# Fitting a nanobody to a bacterial UPF0033 domain

The surface this nanobody covers is mostly a face of β-strands, where hydrophobic side chains lie among charged ones, with a loop and a bit of helix alongside. It belongs to a bacterial UPF0033 domain-containing protein. Every structure and binding change here is a computer prediction, not a laboratory observation.

Target sequence: MVWNSDSHYSNTSSGNNATGHDLECDLRGLRCPMNWVRAKVWLETLPAGSVVRLRLDDARGARELPRAAEAEGYAVLDVVHDAKANEWQILLEK

Starting nanobody: QVQLQESGGGLVQSGGSLRLSCAASRNASRIYLMGWYRQAPGNQRELVASITSRGVITYVDSVKGRFTISRDIAENTVYLQMNSLNPEDTAVYYCKGLARGDSVVDFYWGKGTQVTVSS

The two are predicted to dock like this:
Amino acid sequence: MVWNSDSHYSNTSSGNNATGHDLECDLRGLRCPMNWVRAKVWLETLPAGSVVRLRLDDARGARELPRAAEAEGYAVLDVVHDAKANEWQILLEK
Amino acid sequence: QVQLQESGGGLVQSGGSLRLSCAASRNASRIYLMGWYRQAPGNQRELVASITSRGVITYVDSVKGRFTISRDIAENTVYLQMNSLNPEDTAVYYCKGLARGDSVVDFYWGKGTQVTVSS
Repeated sequence: MVWNSDSHYSNTSSGNNATGHDLECDLRGLRCPMNWVRAKVWLETLPAGSVVRLRLDDARGARELPRAAEAEGYAVLDVVHDAKANEWQILLEK
Repeated sequence: QVQLQESGGGLVQSGGSLRLSCAASRNASRIYLMGWYRQAPGNQRELVASITSRGVITYVDSVKGRFTISRDIAENTVYLQMNSLNPEDTAVYYCKGLARGDSVVDFYWGKGTQVTVSS
């Protein structure tokens, strides 16, 4: 239960592969570079070809994370800004 | 709000074929991943097949060689061709997508379509 608390669906679900859940990592509340650090650790647990959604609320992170991801060989599929929620969503393919 | 609509389910005899379709609503500006899941009574919903926007396809082992996922990009539609059906394939089949609607990317589920394979 607790590790996959109801408020998060991100990253630490690697042990939950048996359920086949959504591939998303919630990075809100983290600032650059810690948002990329958290994302990278999680992404390394995923199979090649995985399509994932990262959620950020750090504007600098939203600019820097796509560049860092591309440098590591991930394809950046989209960067979407929800201005009303002050949130960015970054879509990656491993 | 993006909507996914399945069609093509029905009753078929063992050994038969069905083709499922899943169309995403026109307000889906971008689709990153579409897939098929199924749920038999008393079981958890399980992945059957998926296809990414870059064309990467995944199948569960039990359907490999019998089911084929494909897409029509122009129609925002994915298909599941199901051949050599057997009663164990009986389930409600759900479409799932990762898509961009207005300003948000989210996961969406269709309402499901029943597939029943009689012996």

Residues are numbered sequentially along each chain, without an antibody numbering scheme. All mutations are in the binder's recognition loops, the CDRs, and each mutant is built on the running best, initially the starting nanobody.

## Serine 103 to glycine and valine 105 to glycine

In CDR3, Ser103 grazes the target's Val80 and Asp82. Val105 rests against the target's Arg53, Val80 and Leu91, and its backbone hydrogen-bonds to Arg53 and Gln89.

Q: Is this double mutant predicted to retain less affinity than the running best?

A: No, it retains about the same, and is set aside. Both glycines make little or no contact, and the binder shifts. Its Tyr32 trades a hydrogen bond with the target's Asp78 for one with Glu93, which binder Ser53 also engages. These new bonds may offset the lost packing.

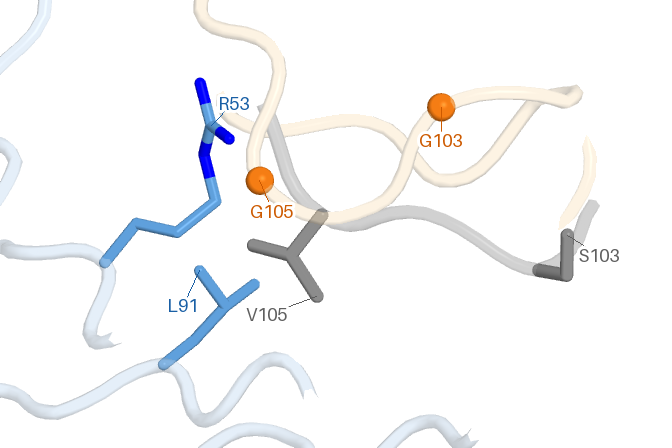
Glycines 103 and 105 near target Arg53 and Leu91, with the old binder overlaid on the new pose (old side chains gray, new orange, target blue). Each close-up shows one of several predicted models, with close polar atoms joined by dashes; the description keeps to bonds found in a majority of the models.

## Valine 104 to serine and valine 105 to glutamate

Val104 lightly touches the target's Asp82 and Gln89, while Val105 covers the target's Val80 and Leu91.

Q: Is this mutant predicted to bind more tightly than the running best?

A: No, far less tightly, and it is dropped. No reliable pose emerges, so its contacts are unknown. Putting a charge on a hydrophobic patch is a plausible cause, but the two mutations cannot be separated.

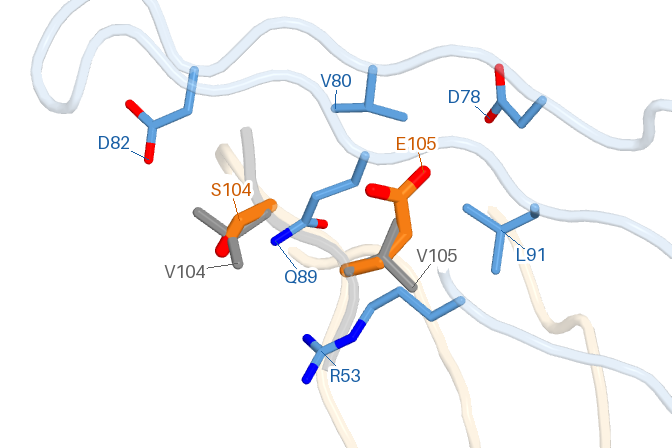
Ser104 and Glu105, overlaid on the earlier pose, near target Arg53, Asp78, Val80 and Leu91.

## Serine 103 to threonine

Ser103 only skims the target's Val80 and Asp82.

Q: How does the threonine mutant fare against the running best?

A: About equally in the prediction, so serine stays. The pose shifts, but Thr103 merely brushes the target's Val80, so the extra methyl seems to have little to hold.

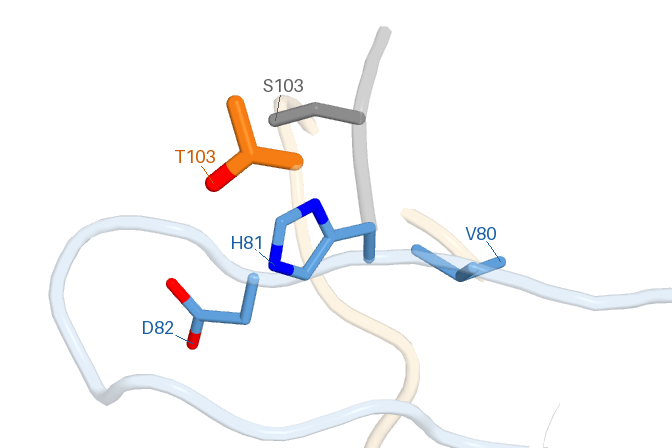
Serine 103 to threonine beside target Val80, His81 and Asp82.

## Phenylalanine 107 to tryptophan

Phe107, in CDR3, lies against the target's Asp22.

Q: What is the expected effect of tryptophan here?

A: It is expected to enhance binding, and this mutant becomes the running best. In a shifted pose, Trp107 packs against the target's Asp22 and Glu24 and hydrogen-bonds to Glu24. Its larger ring carries an NH donor that phenylalanine lacks, which likely suits this acidic edge.

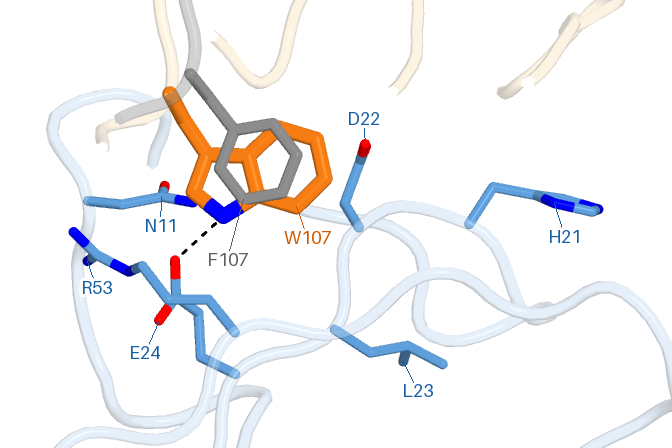
Phenylalanine 107 to tryptophan beside target Asp22, Leu23 and Glu24.

## Threonine 58 to serine

Thr58, in CDR2, has no lasting contact with the target.

Q: Is serine bad news for predicted binding?

A: No, it is roughly neutral, and threonine stays. Ser58 makes no lasting contact either, which probably explains the indifference, although a shift brings binder Trp107 against the target's His21.

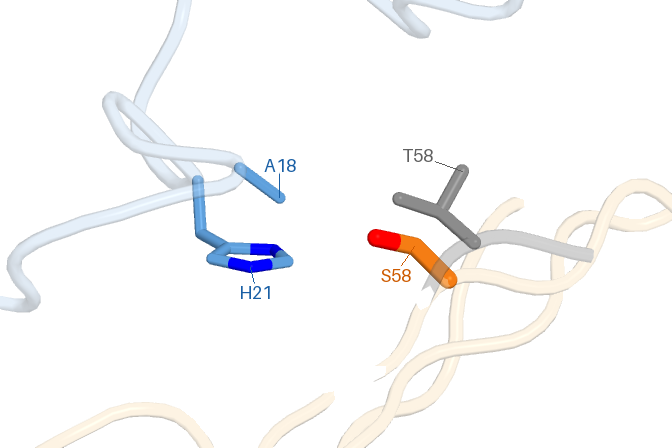
Threonine 58 to serine, with target Ala18 and His21.

## Tyrosine 32 to phenylalanine

Tyr32, in CDR1, packs against the target's Leu77, Asp78 and Leu91 and hydrogen-bonds to Asp78.

Q: Is the phenylalanine mutant predicted to retain less affinity?

A: Yes, it retains less, so tyrosine stays. The ring keeps its packing, but the hydrogen bond disappears with the hydroxyl. As the binder shifts, its Thr52 loses the target's Glu93 and its Arg54 loses Ala75. The hydroxyl may help position the neighboring loop too.

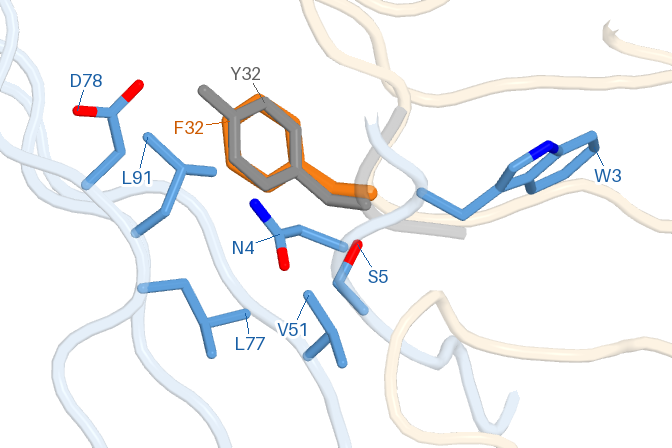
Tyrosine 32 to phenylalanine beside target Leu77, Asp78 and Leu91.

## Valine 56 to phenylalanine and threonine 58 to tyrosine

In CDR2, Val56 grazes the target's Gly49 and Glu93, while Thr58 holds nothing steadily.

Q: Is this aromatic pair predicted to bind more tightly?

A: No, about as tightly, and neither mutation is kept. The pose shifts and Phe56 settles against the target's Ala48 and Gly49, while Tyr58 finds no steady partner. Extra bulk here apparently buys little.

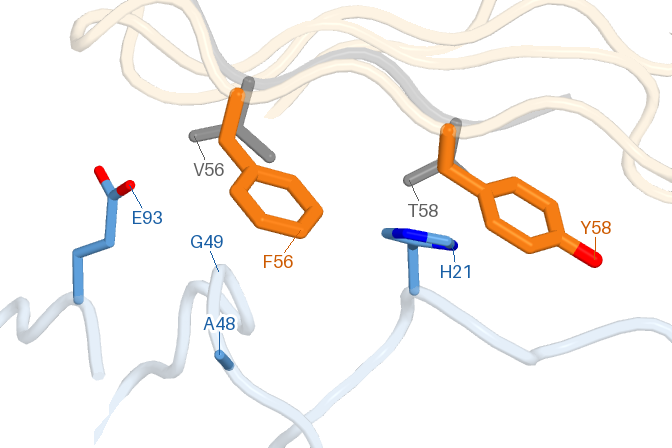
Phe56 and Tyr58, with target His21, Ala48, Gly49 and Glu93.

## Valine 105 to aspartate

Val105 sits against the target's Arg53, Val80 and Leu91.

Q: How does the aspartate mutant fare against the running best?

A: It is predicted to fare worse and is discarded. Asp105 keeps the backbone bond to the target's Arg53 but loses Val80 and lands close to the target's Asp78. The pose shifts, and binder Trp107 loses its bond to Glu24. Repulsion between like charges is a likely cause, and would fit the earlier glutamate mutant too.

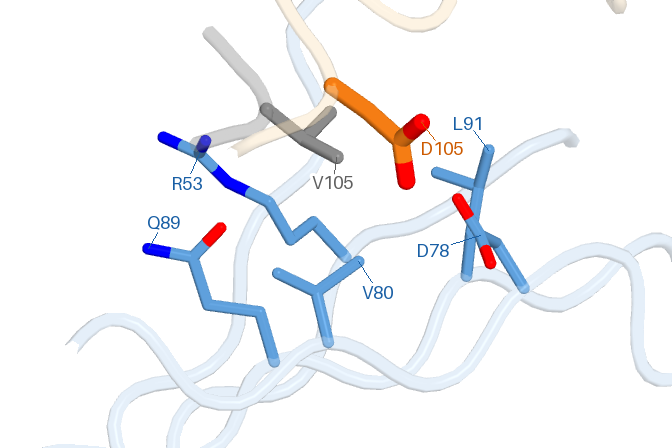
Valine 105 to aspartate among target Arg53, Asp78, Val80 and Leu91.

## Valine 56 to threonine

Val56 makes only glancing contact with the target's Gly49 and Glu93.

Q: What is the expected effect of threonine here?

A: It is expected to enhance binding, and joins Trp107 in the running best. Thr56 hydrogen-bonds to the target's Glu93, and in the shifted pose binder Lys96 gains a bond to the target's His21 backbone. Threonine is about valine's size, so the gain likely comes from offering the carboxylate a hydroxyl in place of a methyl.

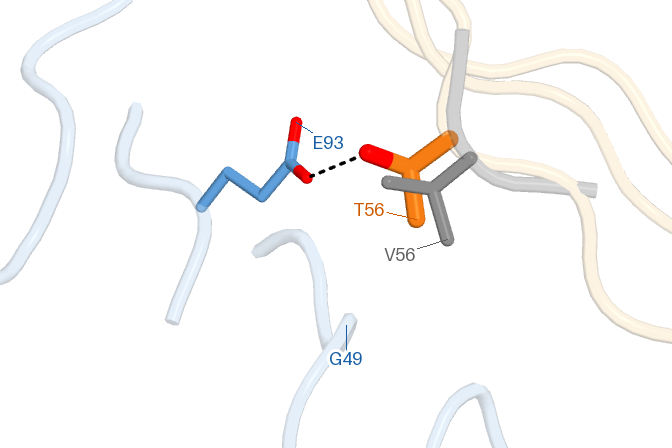
Valine 56 to threonine beside target Gly49 and Glu93.

## Threonine 52 to isoleucine and serine 103 to threonine

Thr52, in CDR2, packs against the target's Val51 and Glu93 and hydrogen-bonds to Glu93. Ser103 skims target residues 80 to 82.

Q: Is this pair bad news for predicted binding?

A: Yes, it suffers badly, and the pair is dropped. Ile52 keeps the packing but cannot make the hydrogen bond, and binder Thr56 loses its own bond to Glu93 as the pose shifts. Thr103 still just brushes the target's Val80 and was neutral alone on an earlier design, so suspicion falls on isoleucine.

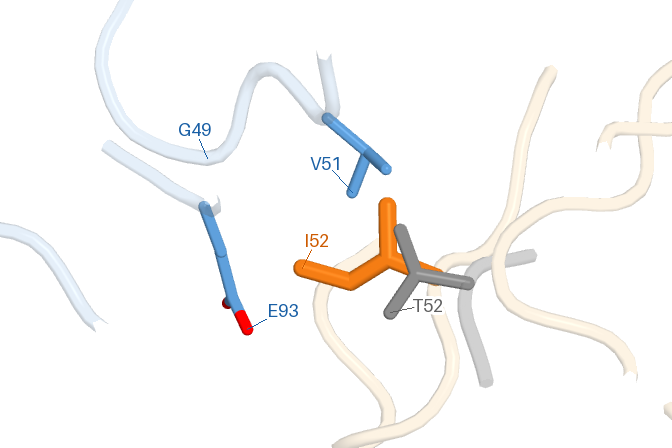
Threonine 52 to isoleucine beside target Gly49, Val51 and Glu93.

## Lysine 96 to leucine

Lys96, in CDR3, forms a salt bridge with the target's Asp22 and hydrogen-bonds to the backbone of Gly20 and His21.

Q: Is the leucine mutant predicted to retain less affinity?

A: Yes, far less, so lysine stays. Leu96 has no steady contact, and the binder shifts, pulling its Leu98 off the target's Leu91. Lysine's long reach and charged tip appear to anchor this target loop, and leucine offers neither.

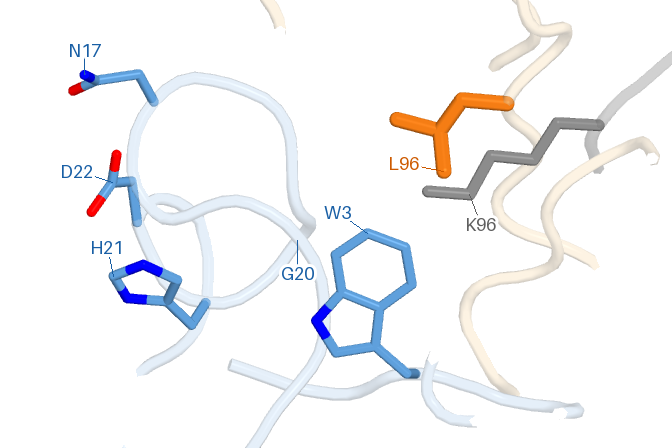
Lysine 96 to leucine beside target Gly20, His21 and Asp22.

## Valine 104 to isoleucine

Val104 lightly touches the target's Asp82 and Gln89.

Q: Is the isoleucine mutant predicted to bind more tightly?

A: No, about as tightly, and valine stays. Ile104 packs against the target's Asp82, but hydrocarbon against a charged residue probably earns little.

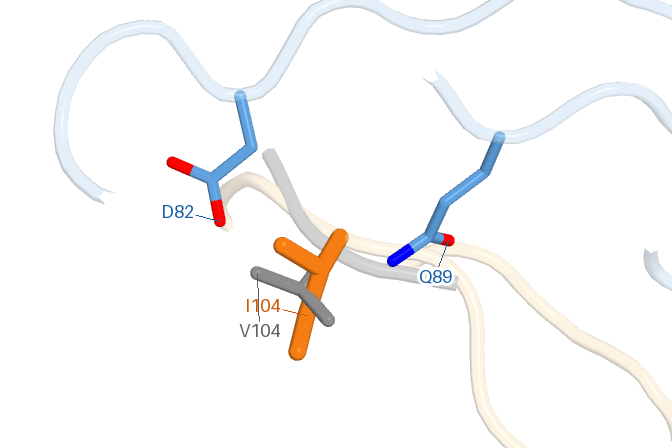
Valine 104 to isoleucine beside target Asp82 and Gln89.

## Threonine 56 to lysine and lysine 96 to asparagine

Thr56 hydrogen-bonds to the target's Glu93, and Lys96 holds the target's Gly20, His21 and Asp22.

Q: How does this mutant fare against the running best?

A: Far worse in the prediction, and it is discarded. In a shifted pose, Lys56 leans on the target's Gly49 without pairing with Glu93, and Asn96 only grazes Thr19. Both sets of polar bonds are gone, so either mutation could contribute, though the leucine mutant suggests losing Lys96 may be enough.

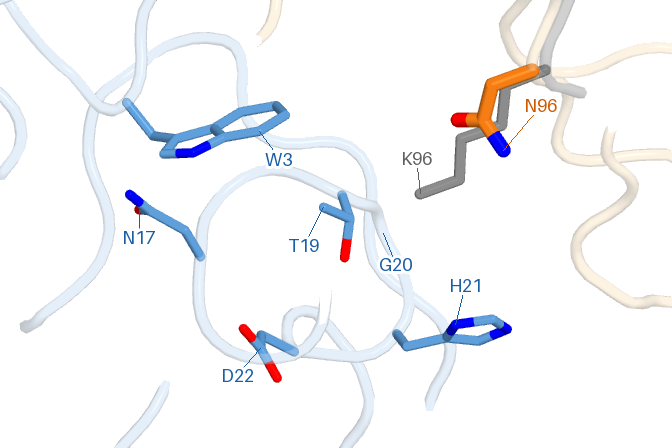
Lysine 96 to asparagine, with target Thr19, Gly20, His21 and Asp22.

## Leucine 33 to valine and glycine 101 to alanine

Leu33, in CDR1, packs against the target's Val51. Gly101, in CDR3, has no stable contact.

Q: What is the expected effect of this pair?

A: It is expected to enhance binding, and both mutations enter the running best. Val33 still meets the target's Val51, and Ala101 has no steady partner. Binder Trp107 picks up packing against Glu24, while binder Val105 loses its bond to Gln89. These contacts do not clearly explain the gain, and neither mutation can be credited alone.

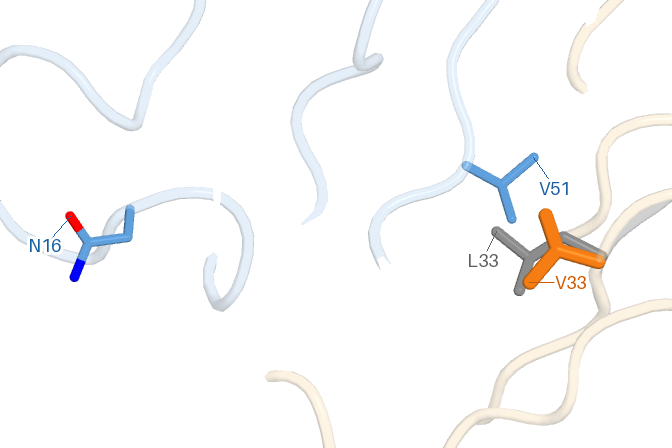
Leucine 33 to valine, with target Asn16 and Val51.

## Valine 105 to leucine and tryptophan 107 to phenylalanine

Val105 contacts the target's Arg53, Val80 and Leu91. Trp107 spans target residues 22 to 24 and hydrogen-bonds to Glu24.

Q: Is this pair bad news for predicted binding?

A: Yes, it falls sharply, and neither mutation is kept. Leu105 adds packing with the target's Gln89, but Phe107 contacts Asp22 and Arg53 and forfeits the Glu24 bond. The binder shifts, gaining contacts around the target's His21 while its Arg30 releases Leu77 and Asp78. Undoing the tryptophan probably hurts, and the bulkier leucine may contribute.

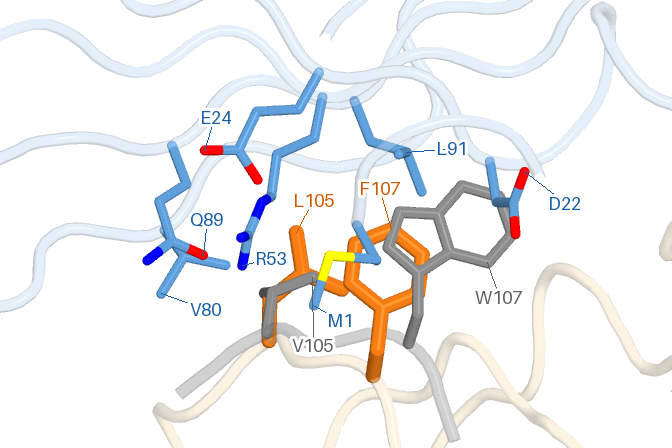
Leu105 and Phe107, with target Asp22, Glu24, Arg53, Val80 and Leu91.

## Aspartate 106 to asparagine

Asp106, in CDR3, forms a salt bridge with the target's Arg53 but also lies near the target's Glu24.

Q: Is the asparagine mutant predicted to retain less affinity?

A: No, about the same, and aspartate stays. Asn106 only brushes the target's Arg53. Removing the charge ends both an attraction and a repulsion, which may cancel.

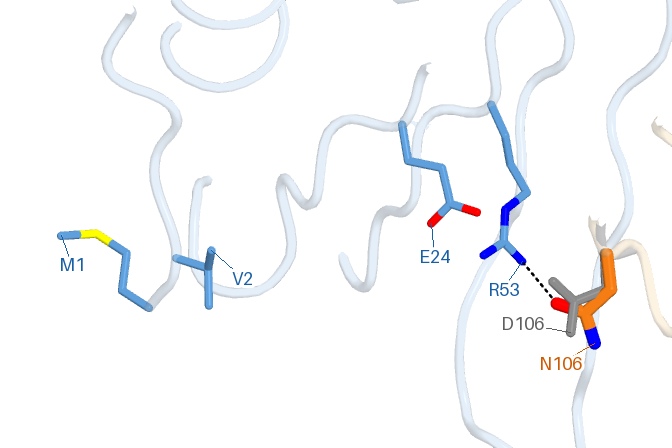
Aspartate 106 to asparagine beside target Glu24 and Arg53.

## Alanine 28 to valine and threonine 56 to valine

Ala28, in CDR1, has no lasting target contact, while Thr56 hydrogen-bonds to the target's Glu93.

Q: Is this mutant predicted to bind more tightly?

A: No, less tightly, and it is dropped. Val28 finds no partner, and Val56 hardly reaches Glu93. The lost hydroxyl is the likelier cause, mirroring the earlier gain at position 56.

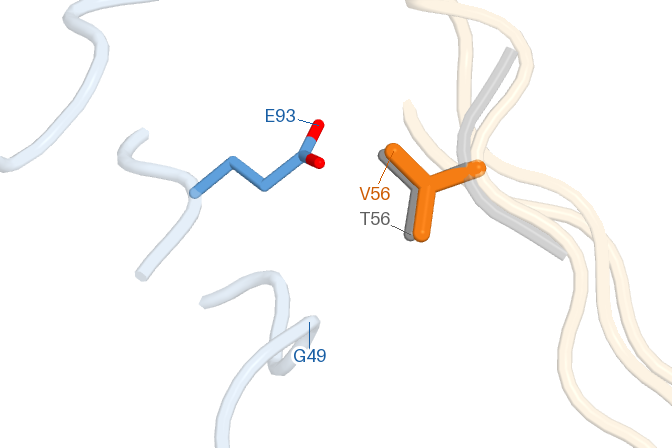
Threonine 56 to valine beside target Gly49 and Glu93.

## The final design

The best design carries leucine 33 to valine, valine 56 to threonine, glycine 101 to alanine and phenylalanine 107 to tryptophan. It is predicted to bind far better than the starting nanobody, with a confidently modelled interface.

Final nanobody: QVQLQESGGGLVQSGGSLRLSCAASRNASRIYVMGWYRQAPGNQRELVASITSRGTITYVDSVKGRFTISRDIAENTVYLQMNSLNPEDTAVYYCKGLARADSVVDWYWGKGTQVTVSS

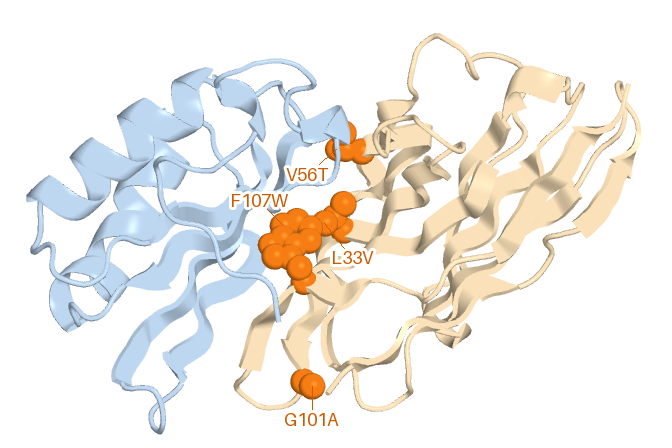
The final complex, with the target pale blue, the binder pale orange and the changed side chains as orange spheres.

## What this target wants

The predictions favor hydrogen-bond donors and positive charges aimed at the target's acidic residues. Binder Lys96 holds the target's Asp22 and nearby backbone, Trp107 reaches Glu24, and Tyr32 bonds to Asp78. Small hydroxyl side chains at binder positions 52 and 56 suit the target's Glu93. Binder Arg30 and Arg100 also pair with Asp78, and Arg54 with Glu93, though these arginines go untested.

The target's hydrophobic Val51, Leu77, Val80 and Leu91 are covered by binder residues including Tyr32, Val33, Leu98 and Val105. Position 105 appears to prefer an uncharged side chain no larger than valine, while binder positions 58, 103, 104 and 106 tolerate conservative changes.

The predictions argue against an acid at binder position 105, against replacing Lys96, and against trading the donors at 32, 52, 56 or 107 for plain hydrocarbon, even where the packing survives.